# Swapping residues in a minibinder against a Pontibacillus flagellar protein

The target was a flagellar protein from Pontibacillus, or possibly one domain of it.

Target sequence: MSSLQRICKCCGSLTPVTPFMFCDECLEERETVRHYLREHPNASPLEIAQHTHVQIEKVTNLVQQGSLVLR

Starting binder sequence: SNEEFEYYKKQMINFIDDDMGERIDNEEVRKILEEIQEAIKKGDFEGVEELIKELEKIEKDEKYKELIEMLKNFLEYVKEIEKAQ

In silico complex, binder last:
């Protein structure tokens, strides 16, 4: 029961459930991307991936599904 | 664990903060979200539960159902930790 798993909406991996729709690894990456966007609000997904070292597919998913808005 | 709790609390606060940025045109919802965020910071989880009920009454946009679901899941996580103590 406490070892329930769910598919992470960010990376698609089957991971232990968190209170969120993201696994712990993707939550950490969300924070990294979130911080970068606050400093660089007009950054493109490619620019974000290059500077944060978060895979571009994850950056795209975090933006589209994680309440992170590109301006 | 206490470290895990603080980490998920920080994440929940950040999700709320980002969602408020998406809701520039809806001051009523943004105010309730702000109150929820402050209640979480204070550890007033009974207050959070009441505020979620208020939010559900006025939020009709299915786009934001995921935030409400996350809030409820976080609250259940908190209740489970409190039961273990």
């Amino acid at each position: 029961m406490s070892s329930l798993q769910r598919i992470c909406k960010c990376c698609g991996s089957l991971t232990p459930v968190t209170p969120f729709m993201f696994c712990d690894e993707c939550l950490e990456e969300r924070e990294t991307v979130r911080h970068y966007l606050r400093e660089h609000p007009n950054a493109s997904p490619l620019e974000i991936a290059q500077h944060t070292h978060v895979q571009i597919e994850k950056v795209t998913n975090l933006v589209q599904q994680g309440s992170l808005v590109l301006r | 664990s206490n470290e895990e709790f603080e980490y998920y609390k920080k994440q929940m606060i950040n999700f709320i903060d980002d969602d408020m940025g998406e809701r520039i045109d809806n001051e009523e919802v943004r105010k309730i979200l702000e109150e929820i965020q402050e209640a979480i910071k204070k550890g007033d989880f009974e207050g959070v539960e009441e505020l979620i009920k208020e939010l559900e009454k006025i939020e009709k946009d299915e786009k934001y159902k995921e935030l409400i679901e996350m809030l409820k899941n976080f609250l259940e996580y908190v209740k489970e930790i409190e039961k273990a103590q």

All the structures and binding effects that follow were predicted by computer, and none was measured.

Variant 1. With D18S and M70L, the binder was expected to hold the target far more weakly than the starting design, our first reference. Binder D18, on helix 1, had formed salt bridges with target R30 and R34, while M70, on helix 4, had rested against target F20. The variant could not be placed reliably. Removing a negative charge beside the arginines was a plausible cause, though either swap could have contributed.

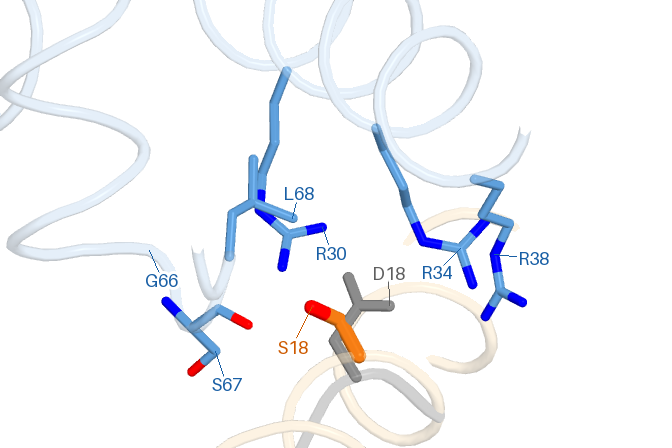
D18S laid onto the reference pose near target R30, R34 and R38, with the old side chain gray, the new one orange and target residues blue. Only one of the repeated predictions is pictured each time, with dashes for its possible hydrogen bonds; the text goes by what most predictions agree on, which may be fewer bonds.

Variant 2. E4K was a predicted gain for binding. The glutamate, near the start of helix 1, had no steady partner, whereas the lysine formed a salt bridge with target D24. Reversing the charge apparently turned an acidic neighbor into a source of attraction. This variant became the reference.

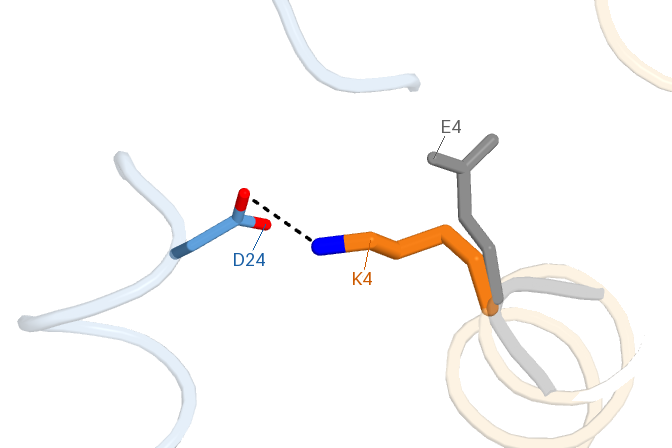
E4K beside target D24.

Variant 3. Together, K4D, Y8I and F15Q were likely very detrimental to binding, relative to the reference. Binder K4 had paired with target D24, and binder Y8 had hydrogen-bonded to that same aspartate while covering target T18, P19 and F20. Binder F15 had sat among target F20, F22, L27 and R30. No dependable pose emerged, perhaps because the swaps combined charge repulsion with the loss of aromatic packing.

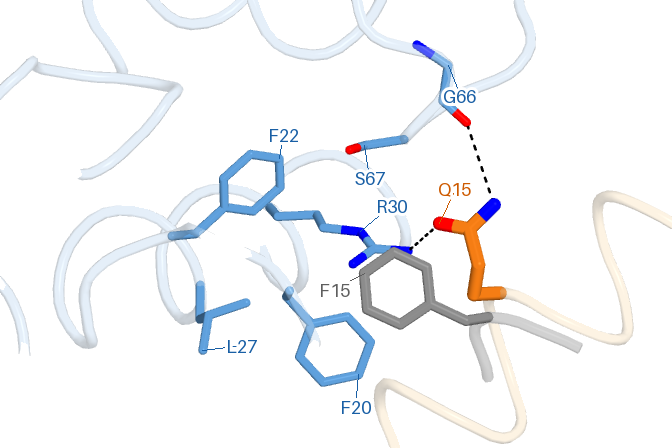
F15Q among target F20, F22, L27 and R30.

Variant 4. One would have expected the D18N and E69P variant to bind much more weakly than the reference. Asparagine kept roughly the shape of binder D18 but lacked its charge for pairing with target R30 and R34. Binder E69 had made no lasting contact, yet a proline there could have disrupted helix 4. The binder's placement was uncertain, and both explanations stayed open.

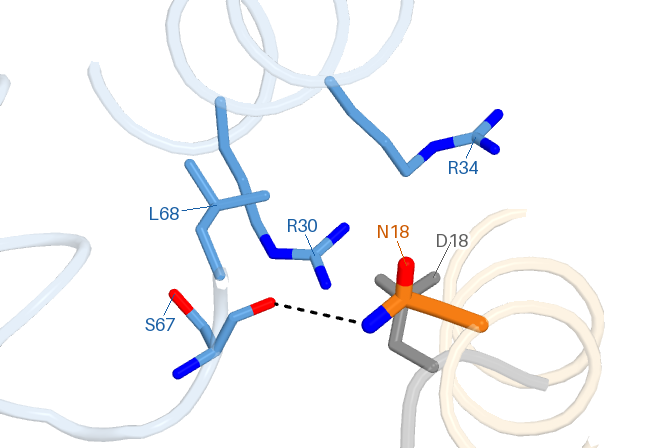
D18N near target R30 and R34.

Variant 5. D18S, E22Y and N73H amounted to a large loss in computed binding. In the reference, binder D18 had engaged the target arginines, E22 had touched target V69, and N73 had leaned on target P19. There was no trustworthy new pose to inspect. Suspicion again fell on the missing aspartate, although the other swaps could not be cleared.

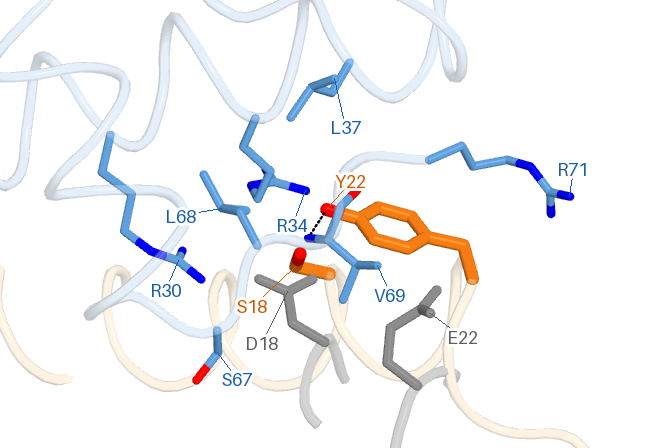
D18S and E22Y with target R30, R34 and V69.

Variant 6. M70F was predicted to be strongly detrimental to binding. Like the methionine before it, the phenylalanine lay against target F20. Elsewhere, binder D17 even gained a salt bridge to target R38, and binder N73 a hydrogen bond to the backbone of target P19. These contacts did not explain the loss; possibly a rigid ring fitted less comfortably than a flexible chain.

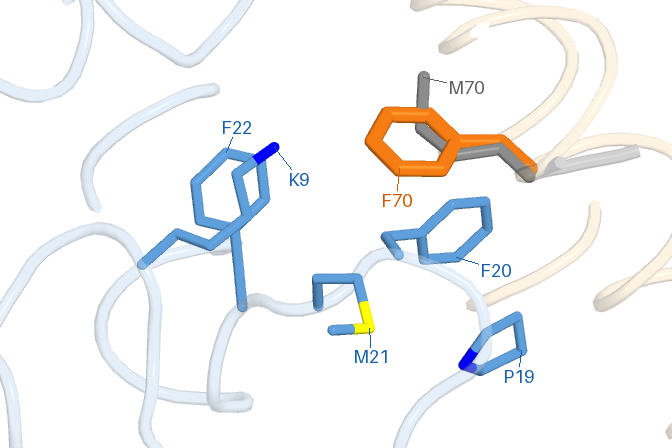
M70F beside target P19, F20 and M21.

Variant 7. A binder carrying F15S and D18V was expected to bind far less tightly than the reference. Serine offered little to fill the space that binder F15 had occupied by target F20, F22 and L27, and valine could not replace the salt bridges to target R30 and R34. No convincing complex was found, plausibly because nonpolar packing and charge pairing were removed together.

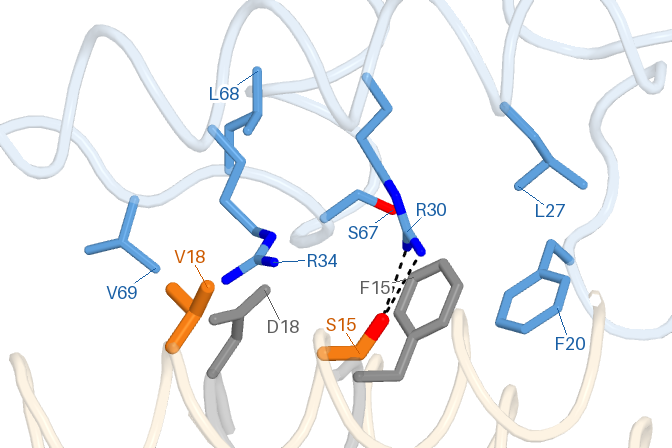
F15S and D18V with target F20, L27, R30 and R34.

Variant 8. Y8F with E66F was a heavy loss for modelled binding. Binder F8 still covered target T18, P19 and F20, but had no hydroxyl to offer target D24. On helix 4, position 66 kept its contact with target M21 and spread onto target F22, Q65, G66 and S67. Binder Q11 also lost its hydrogen bond to target E31. The broader packing may have been poor compensation for the missing hydrogen bonds.

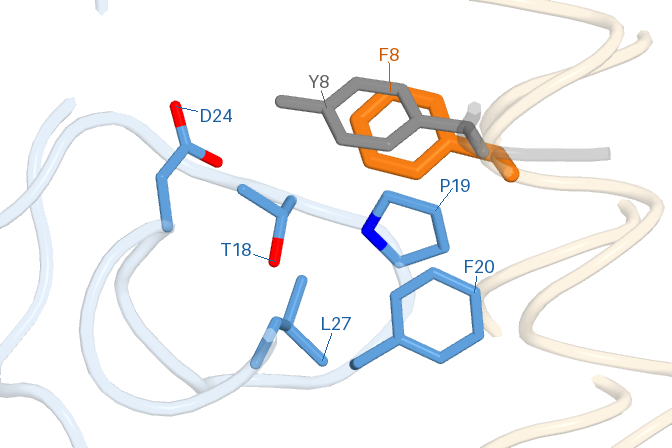
Y8F with target T18, P19, F20 and D24.

Variant 9. M70E alone was likely very harmful to binding, compared with the reference. The glutamate preserved methionine's contact with target F20 and also reached target M21, hydrogen-bonding to its backbone. However, binder Y7 lost its hydrogen bond to the backbone of target E28, binder F15 left target L27, and binder N73 left target P19. In this setting, the local bond seemed to come at a cost across the interface.

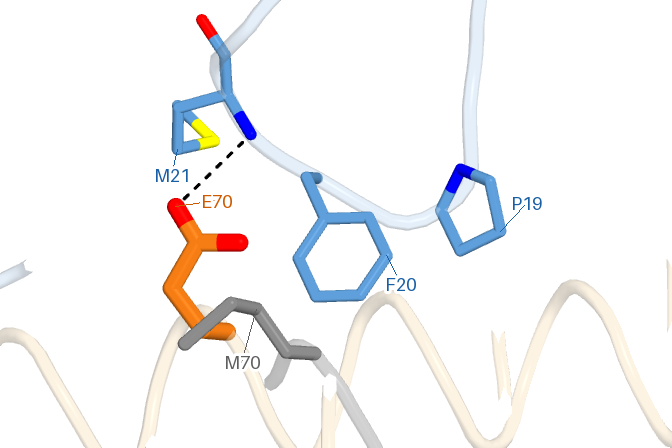
M70E beside target P19, F20 and M21.

Variant 10. For Y8W, D18G and N73L, the expectation was much weaker binding than the reference's. Tryptophan removed the hydroxyl that had bonded to target D24, glycine removed the charge facing target R30 and R34, and leucine replaced an amide beside target P19. Glycine could also have loosened helix 1. As with the earlier variants lacking binder D18, no reliable pose was obtained.

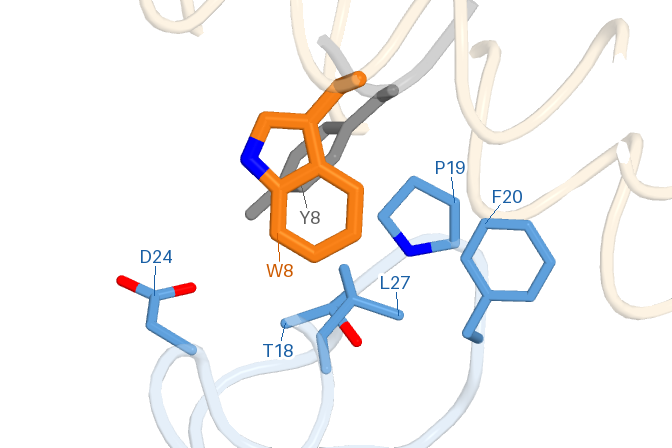
Y8W near target T18, P19, F20 and D24.

Variant 11. G21E was roughly binding-neutral in the prediction. Where glycine had no regular partner, the new helix 1 glutamate formed a salt bridge with target R38, and binder D18 reached that arginine too. Exposed charges give up favorable interactions with water when they pair, which may have cancelled the benefit. The reference stayed unchanged.

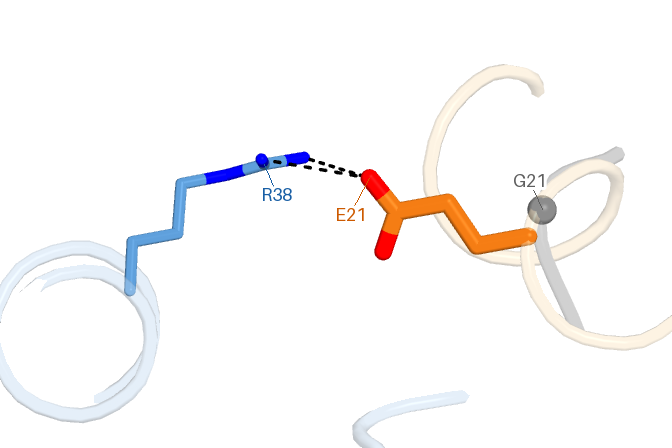
G21E beside target R38.

Variant 12. K4Q, F15L and E22Y were likely detrimental to binding, relative to the reference. Glutamine gave up the salt bridge to target D24. Leucine still met target F20 and R30 but fell short of target F22 and L27, while tyrosine simply maintained the contact with target V69. The decline agreed with the earlier benefit of lysine at position 4, although reduced packing could also have mattered.

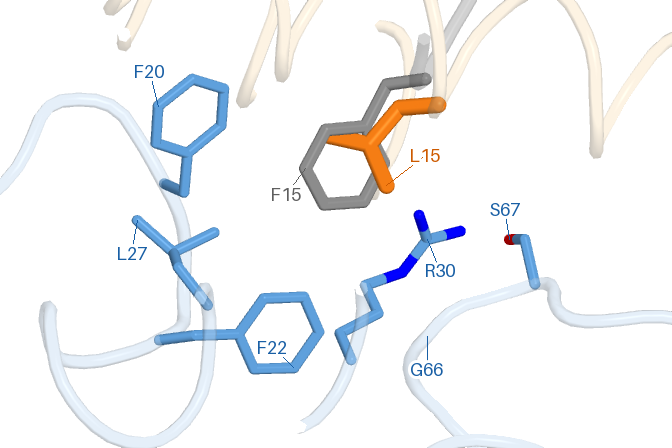
F15L among target F20, F22, L27 and R30.

Variant 13. One would have expected the G21E and E66N variant to bind more tightly than the reference. This time binder E21, like the glycine, had no steady partner, and binder N66 touched target M21 as the glutamate had. The contacts thus offered no clear explanation. Since G21E alone had been neutral, the gain probably came from E66N or from the pairing. Both swaps entered the new reference.

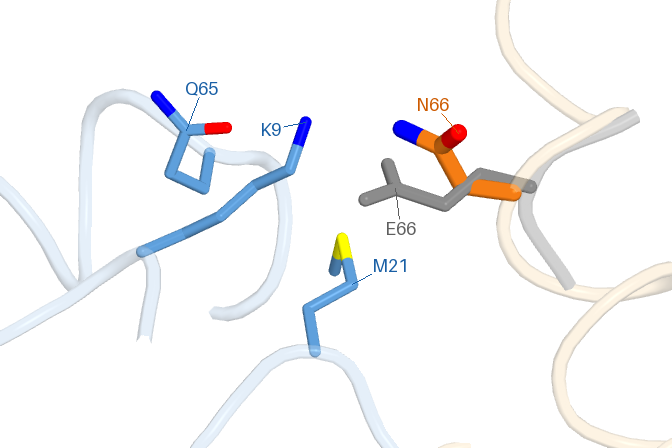
E66N near target K9, M21 and Q65.

Variant 14. F15M, D17E and M70E together were a predicted gain for binding. Binder M15 retained target F20, F22 and R30 while releasing target L27 and S67, and position 17 still only grazed the target. Binder E70 stayed against target F20 and added a hydrogen bond to the backbone of target M21. Meanwhile, binder Y8 picked up target L27, and binder D18 and E21 paired with target R38. Recall that M70E alone had fared very badly: its effect apparently depended on its surroundings, perhaps the flexible methionine at 15 or the earlier removal of a nearby negative charge at 66. All three swaps were carried into the reference.

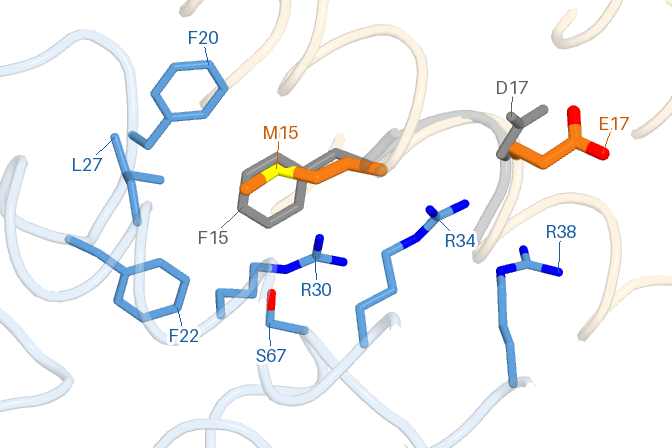
F15M and D17E with target F20, F22, R30, R34 and R38.

Variant 15. N66V with F74Y was computed to be highly detrimental to binding. Valine still touched target M21, but could not reproduce asparagine's hydrogen bond to the backbone of target Q65. Binder Y74 settled against target P19, which phenylalanine had only brushed, while binder Y7 lost its hold on target L27 and the backbone of target E28. Changes on helix 4 may therefore have altered how helix 1 sat.

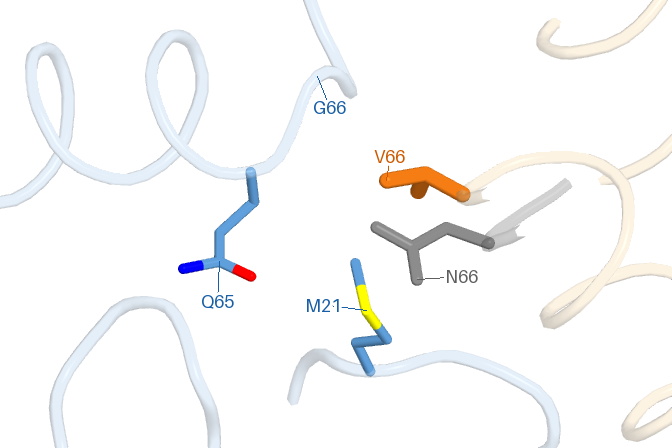
N66V beside target M21, Q65 and G66.

Variant 16. With Q11Y and E21S, the binder was expected to bind far more weakly than the reference. Binder Q11, on helix 1, had hydrogen-bonded to target E31; tyrosine packed more widely and bonded instead to the backbone of target L27. Serine dropped the salt bridge to target R38. Binder Y7 also lost contacts with target L27 and E28, and binder M15 with target F22, suggesting that the larger ring displaced its neighbors.

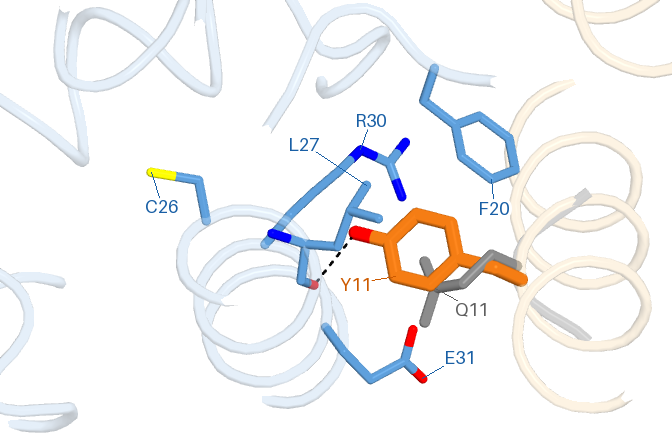
Q11Y among target F20, L27, R30 and E31.

Variant 17. M15Q, N66Y and E70L were a large predicted loss for binding. Glutamine traded packing against target F20, F22 and R30 for hydrogen bonds to target R30 and the backbone of target S67. Tyrosine moved onto target G66 and S67, and leucine kept only target F20, so the bonds to the target backbone at Q65 and M21 disappeared. The combination seemed to put polar and nonpolar groups in unsuitable places.

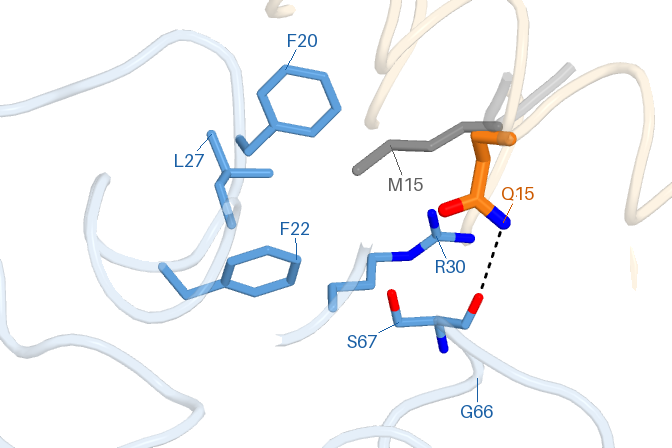
M15Q with target F20, F22, R30 and S67.

Variant 18. N73W was likely very damaging to binding, relative to the reference. The asparagine had nestled against target P19 and hydrogen-bonded to its backbone. Tryptophan spread over target R6, P19 and F20 and bonded to the backbone of target T18 instead, while binder Y7 lost its bond to the backbone of target E28. The extra bulk may have disturbed a fit that suited the small amide.

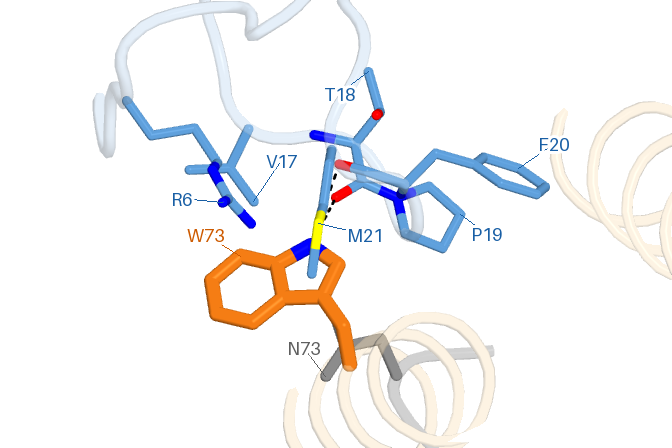
N73W near target R6, T18, P19 and F20.

Variant 19. One would have expected the N14H and E17Q variant to bind about as tightly as the reference. Histidine preserved asparagine's hydrogen bond to target E31 and its packing against target R34, adding a hydrogen bond to the latter. Binder position 17 remained at the fringe. These helix 1 sites seemed to tolerate similar polar residues, and neither swap was kept.

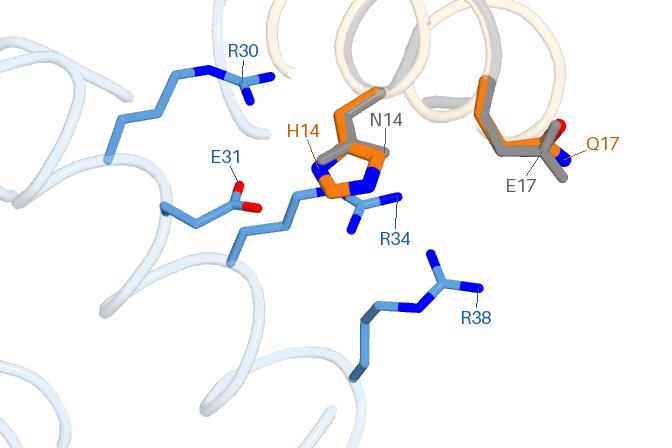
N14H and E17Q with target E31, R34 and R38.

The best design overall was variant 14, which carried E4K, F15M, D17E, G21E, E66N and M70E. It was predicted to bind far better than the starting design, with a confidently modelled interface.

Final binder sequence: SNEKFEYYKKQMINMIEDDMEERIDNEEVRKILEEIQEAIKKGDFEGVEELIKELEKIEKDEKYKNLIEELKNFLEYVKEIEKAQ

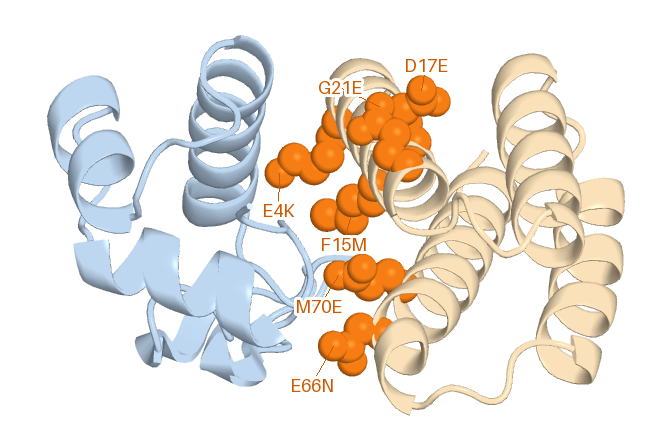
The whole final complex, with the target pale blue, the binder pale orange and side chains that differ from the start as orange spheres.

So what did this target want? Along helix 1, the predictions favored complementary charges: lysine at binder position 4 for target D24, and aspartate at 18 for target R30, R34 and R38. The lysine's benefit was seen in isolation. The aspartate was never swapped alone, but every variant without it lacked a reliable pose. An additional acid at 21 made little difference by itself.

Between those charges, the predictions favored nonpolar cover for target P19, F20, F22 and L27. Binder Y7, Y8, M12 and a hydrophobic side chain at 15, methionine in the best design, supplied it, with Y77 joining from helix 4. Hydrogen bonds bordered this patch, from binder Y7 to target E28, binder Y8 to target D24, and binder Q11 and N14 to target E31.

On helix 4, the favored design used modestly sized polar side chains, N66, E70 and N73, to reach the target backbone at Q65, M21 and P19, although E70 succeeded only in company with other swaps. The predictions argued against bulky aromatics at binder positions 70 and 73 and, less directly, against rings at 11 and 66 or polar residues at 15. Above all, they discouraged adding contact in one place at the expense of the packing and hydrogen bonds already present elsewhere.